Side-chain replacements in a nanobody against a MerR family transcriptional regulator

The target was a MerR family transcriptional regulator from Gammaproteobacteria.

Target sequence: MTRKMQTVIRGEILEEEVVLTLGELCRVCRLPADELLVMVDEGIIEPLERGPTTQWRFHGASVRRVHRAVQLHRDLGVNWAGAALALELLEEMESLRQRLQRLEGHP

Starting nanobody, numbered sequentially along the chain: DVQLVESGGGLVQAGGSLRLSCAASGFTFSGYLMYWGRQAPGKGREWVSGIRPRGDKTAYASSVKGRFTISRDNAKNTLYLQMNNLKPEDTALYYCARLSLSLEGGKILVSNHWGQGTQVTVSS

Every statement about binding here came from rating a predicted interface, so structures and outcomes alike were computed rather than measured.

Scoring I to L at position 108, in the binder's CDR3, suggested essentially unchanged binding, and the starting design remained the running best. I108 lay against the target's helical residues R68, Q71, L72 and L90, with a backbone hydrogen bond to Q71. Leucine, equally large and nonpolar, preserved all of these contacts.

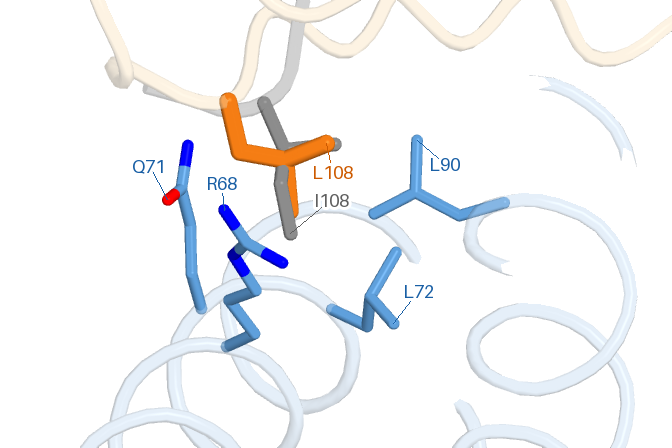
I to L at position 108, with the old side chain in gray, the new one in orange and target residues R68, Q71, L72 and L90 in blue. The close-ups each come from a single predicted structure, whose polar contacts are dashed; the text goes by what most predictions agree on, which may be fewer bonds.

Taken on its own, K to F at position 57 in CDR2 appeared to strongly disfavor predicted binding, so lysine stayed. K57 rested on target L85 and E88 and formed a salt bridge with E88, which an uncharged ring cannot do. The variant could not be placed reliably on the target, so blaming the missing charge was only an inference.

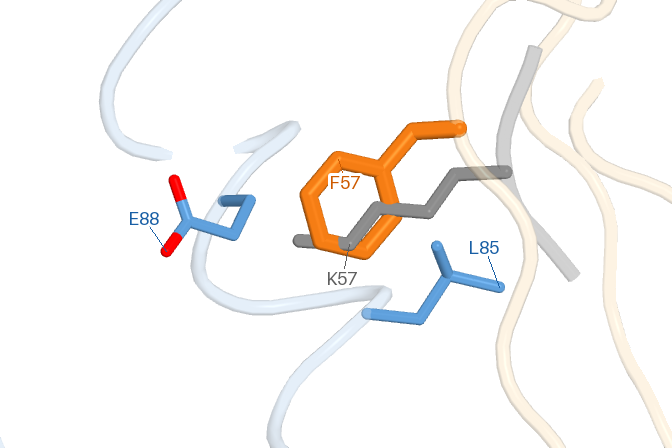
K to F at position 57, beside target L85 and E88.

Judged against the running best, the variant with I to E at position 108 had a looser predicted hold on the target and was dropped. Glutamate still met target L90 but lost R68, Q71 and L72, along with the backbone hydrogen bond. It formed no salt bridge with R68, and its charge probably suited the nearby leucines poorly.

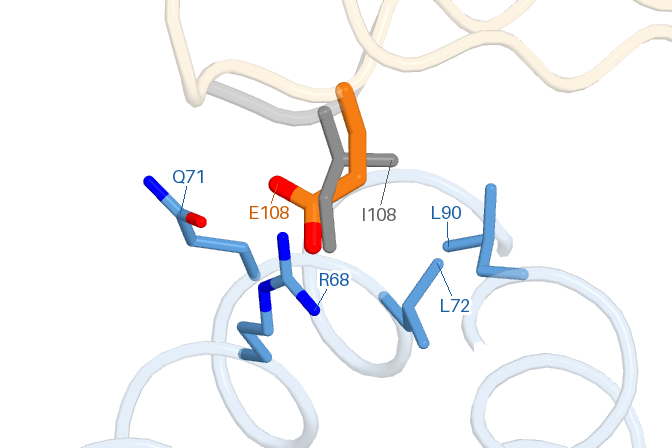
I to E at position 108, among target R68, Q71, L72 and L90.

Under I to W at position 51 in CDR2, the computed affinity moved sharply downward, and isoleucine was retained. Either residue only grazed target L85, but with tryptophan the binder shifted. In CDR3, L103 lost target E94 and I108 lost its hydrogen bond to target Q71. The bulky ring may have acted indirectly, by altering how the loops sat.

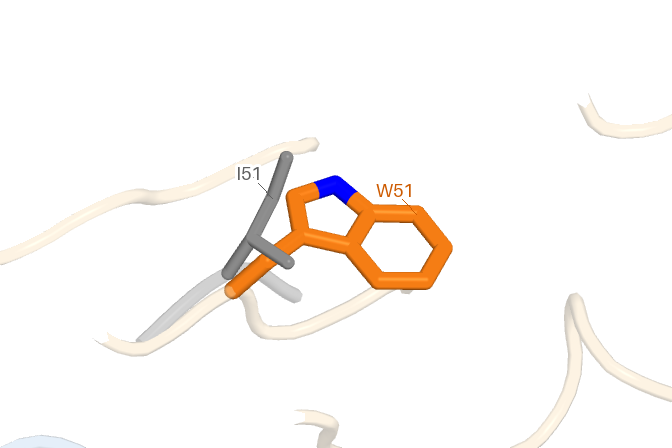
I to W at position 51, with the old binder laid onto the new pose and no target residue close enough to draw.

Predicted affinity after S to L at position 102 in CDR3 stood below that of the running best, which kept its serine. Neither residue made steady contact with the target. The binder nevertheless settled differently, and its I108 lost both packing and hydrogen bonding with target Q71, a plausible source of the decline.

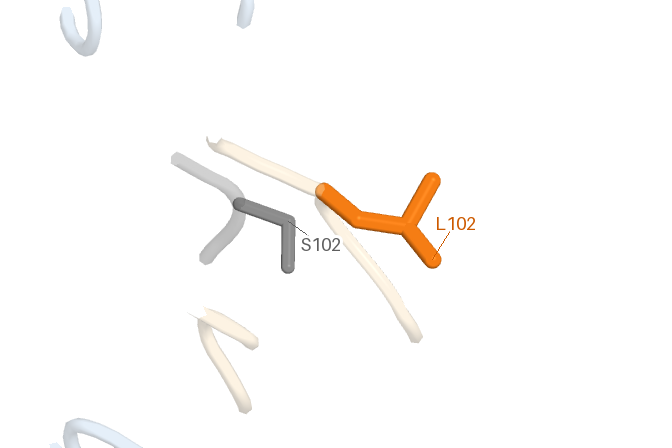
S to L at position 102, with the old binder laid onto the new pose and no target residue within drawing range.

The takeaway for S to M at position 102 was that modelled binding held steady, and serine again stayed. Methionine also found no lasting partner on the target. Size alone therefore did not explain the leucine result, and a flexible, unbranched chain may simply have been easier for the loop to accommodate.

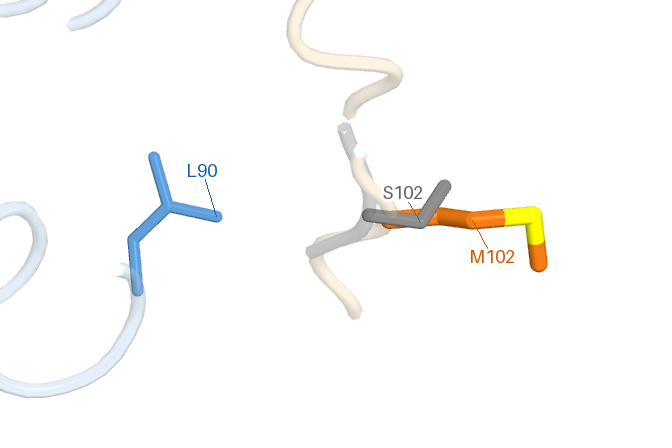
S to M at position 102, shown with target L90.

Scoring R to M at position 52 in CDR2 suggested better predicted binding, and this variant became the running best. Arginine had touched target L85 and formed salt bridges with E88 and E92. Methionine gave up those bridges and lay across target L85, E88 and L89. Broader packing on this helix seemingly outweighed the charge pairs, which often contribute little when exposed to water.

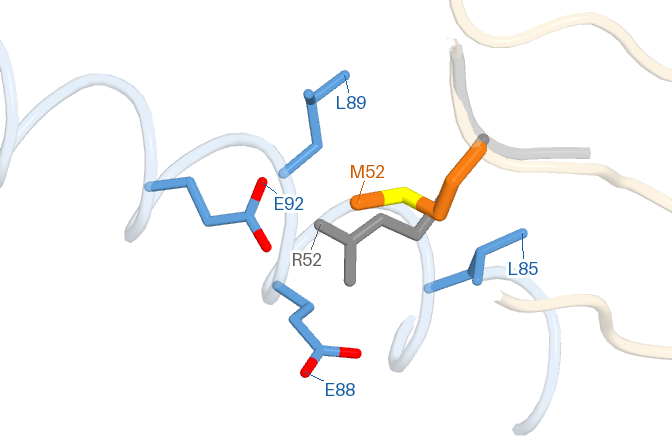
R to M at position 52, facing target L85, E88, L89 and E92.

Taken on its own, M to W at position 52 appeared binding-neutral in the predictions, so M52 was carried forward. Tryptophan covered the same target residues, L85, E88 and L89, and added a hydrogen bond to the backbone of L85. Binder W47 also reached target A81, but these additions brought no clear advantage.

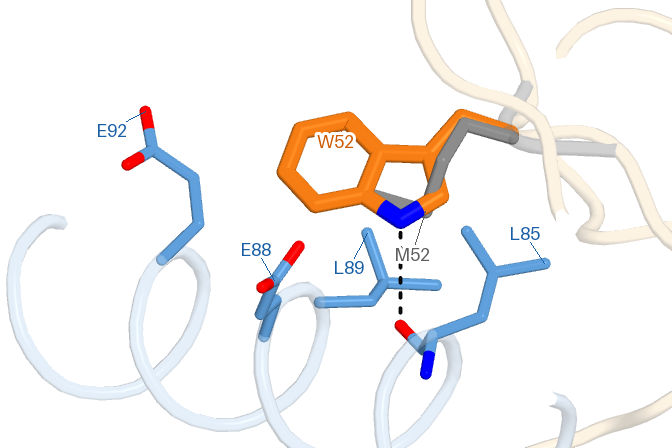
M to W at position 52, facing target L85, E88, L89 and E92.

Judged against the running best, the modelled hold of the variant with G to A at position 50 was neither firmer nor looser, and glycine remained. At this CDR2 site glycine only brushed target L85, and alanine did no more. An added methyl group was apparently too short to make useful contact.

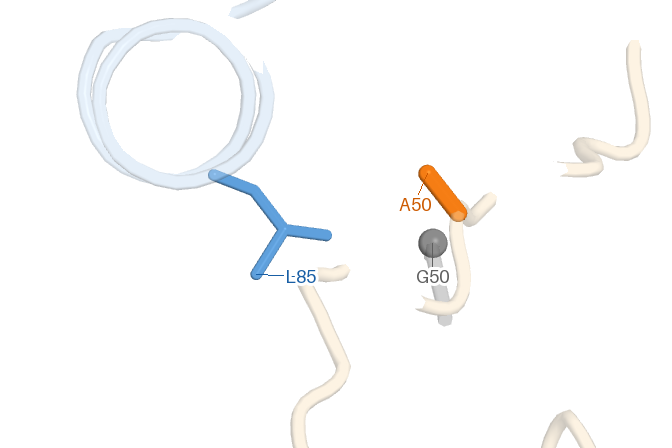
G to A at position 50, near target L85.

Under P to L at position 53 in CDR2, the expected affinity moved downward, and proline was kept. Both residues leaned on target L89, so the contacts did not explain the loss. Proline restricts the backbone and may have helped hold the loop in a suitable shape.

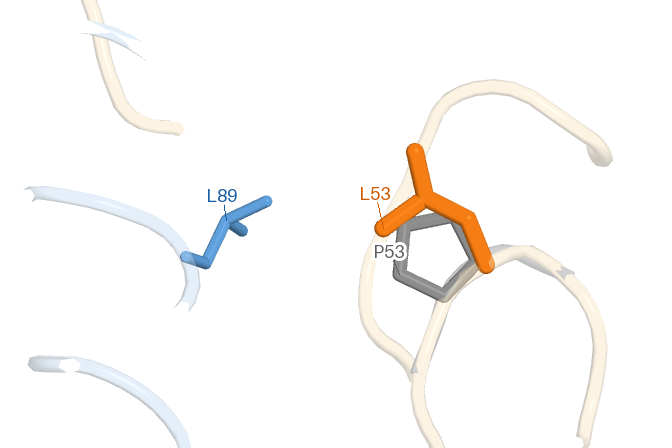
P to L at position 53, near target L89, with the old binder laid onto the new pose.

Computed affinity after M to V at position 52 stood below that of the running best, so the replacement was discarded. Valine kept target L85 but no longer reached E88 or L89. Since methionine and tryptophan both spanned that stretch, the position seemed to reward a largely nonpolar side chain long enough to cover it.

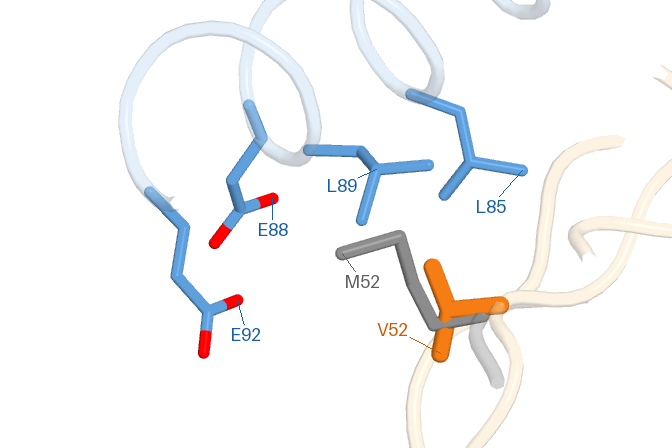
M to V at position 52, facing target L85, E88, L89 and E92.

For V to P at position 110 in CDR3, the takeaway was that predicted binding held steady, and valine stayed. Proline sat against target L76 as valine had, while binder W47 picked up target A81. Either compact nonpolar residue appeared adequate here.

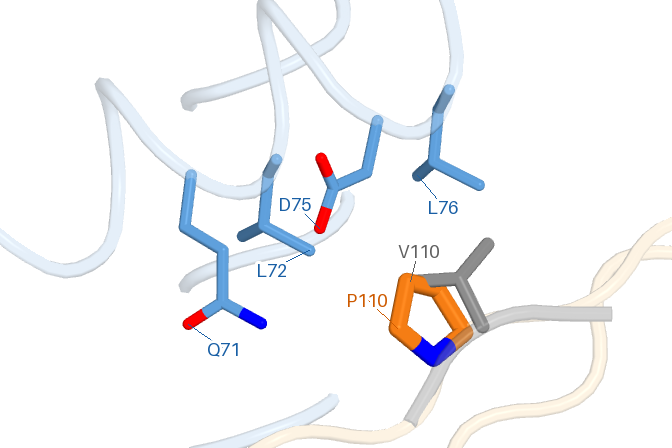
V to P at position 110, with target Q71, L72, D75 and L76.

Scoring K to F at position 57, this time alongside M52, suggested far poorer predicted binding, and K57 was retained. Phenylalanine lost both the packing and the salt bridge with target E88 and scarcely reached L85. With R52 gone, lysine supplied the binder's remaining salt bridge to E88, and the ring seemed to offer nothing in exchange.

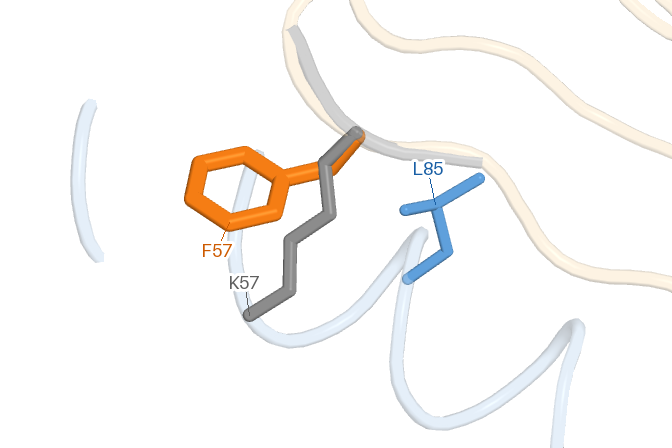
K to F at position 57, near target L85, with the old binder laid onto the new pose.

Taken on its own, G to L at position 50 appeared to favor modelled binding, and L50 joined M52 in the running best. Where glycine and alanine had hardly met the target, leucine settled against G82 and L85, although binder L33 lost its contact with L85. A glycine leaves room on a helix surface, and leucine probably had the reach to fill the space over target G82.

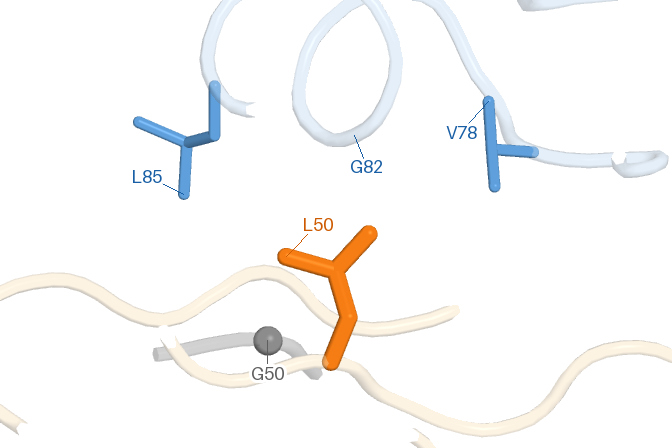
G to L at position 50, with target V78, G82 and L85.

Judged against the running best, the variant with N to F at position 112 in CDR3 had a firmer predicted hold, and F112 was adopted. The polar asparagine had only skimmed target L76, whereas the ring packed against it, a natural pairing of nonpolar groups. Elsewhere, binder Y35 gained a hydrogen bond to the backbone of L76 and binder L33 met target A86, while binder L101 lost target L72. The benefit may have come from both the ring and these adjustments.

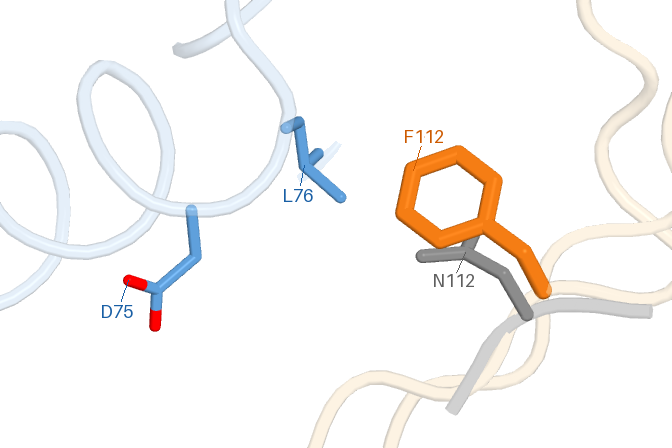
N to F at position 112, beside target D75 and L76.

Under I to R at position 108, the computed affinity fell steeply, and isoleucine stayed. No dependable pose emerged, so the fate of the contacts with target R68, Q71, L72 and L90 was unknown. Repulsion from R68 was possible, but because glutamate also hurt and leucine did not, the simpler reading was that this site preferred a nonpolar residue.

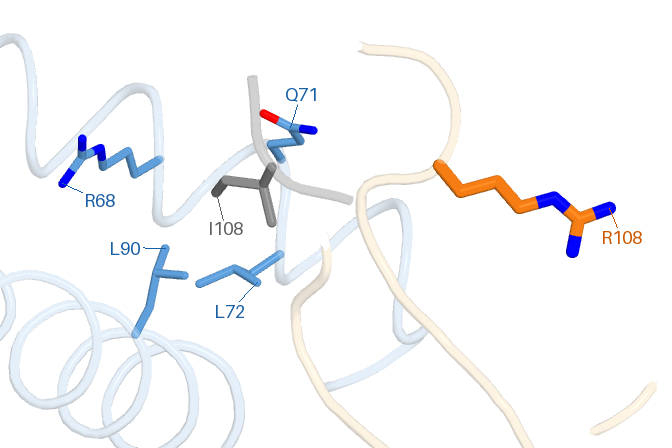
I to R at position 108, with the variant laid onto the earlier design's pose beside target R68, Q71, L72 and L90.

The best design overall combined G to L at position 50, R to M at position 52 and N to F at position 112. It was predicted to bind far better than the starting nanobody, and its interface was modelled with confidence.

Final sequence: DVQLVESGGGLVQAGGSLRLSCAASGFTFSGYLMYWGRQAPGKGREWVSLIMPRGDKTAYASSVKGRFTISRDNAKNTLYLQMNNLKPEDTALYYCARLSLSLEGGKILVSFHWGQGTQVTVSS

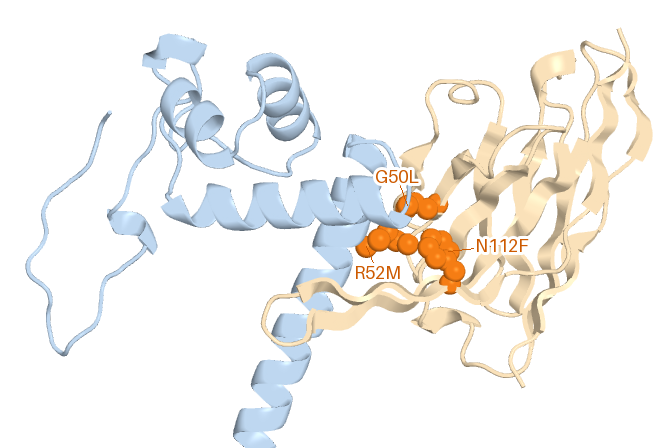
The whole final complex, with the target in pale blue, the binder in pale orange and the side chains that differ from the start as orange spheres.

Overall, the predictions favored nonpolar coverage of the target's leucine-rich helices. In CDR2, that meant leucine at binder position 50 to reach target G82 and L85, and a long residue such as methionine or tryptophan at 52 to span L85, E88 and L89. They also favored keeping binder P53 against target L89 and binder K57 paired with target E88. In CDR3, they preferred isoleucine or leucine at 108 by target L72 and L90, with the backbone hydrogen bond to Q71 intact. Against target L76, they accepted valine or proline at 110 and favored phenylalanine at 112. Binder L33, Y35, W47, A59, Y60, L99, L101 and L103 completed the interface but were never varied.

The predictions argued against either charge at binder position 108, phenylalanine in place of K57, a side chain as short as valine at 52 and leucine in place of P53. They also disfavored tryptophan at 51 and leucine at 102, which made little or no contact themselves yet shifted the binder on the target.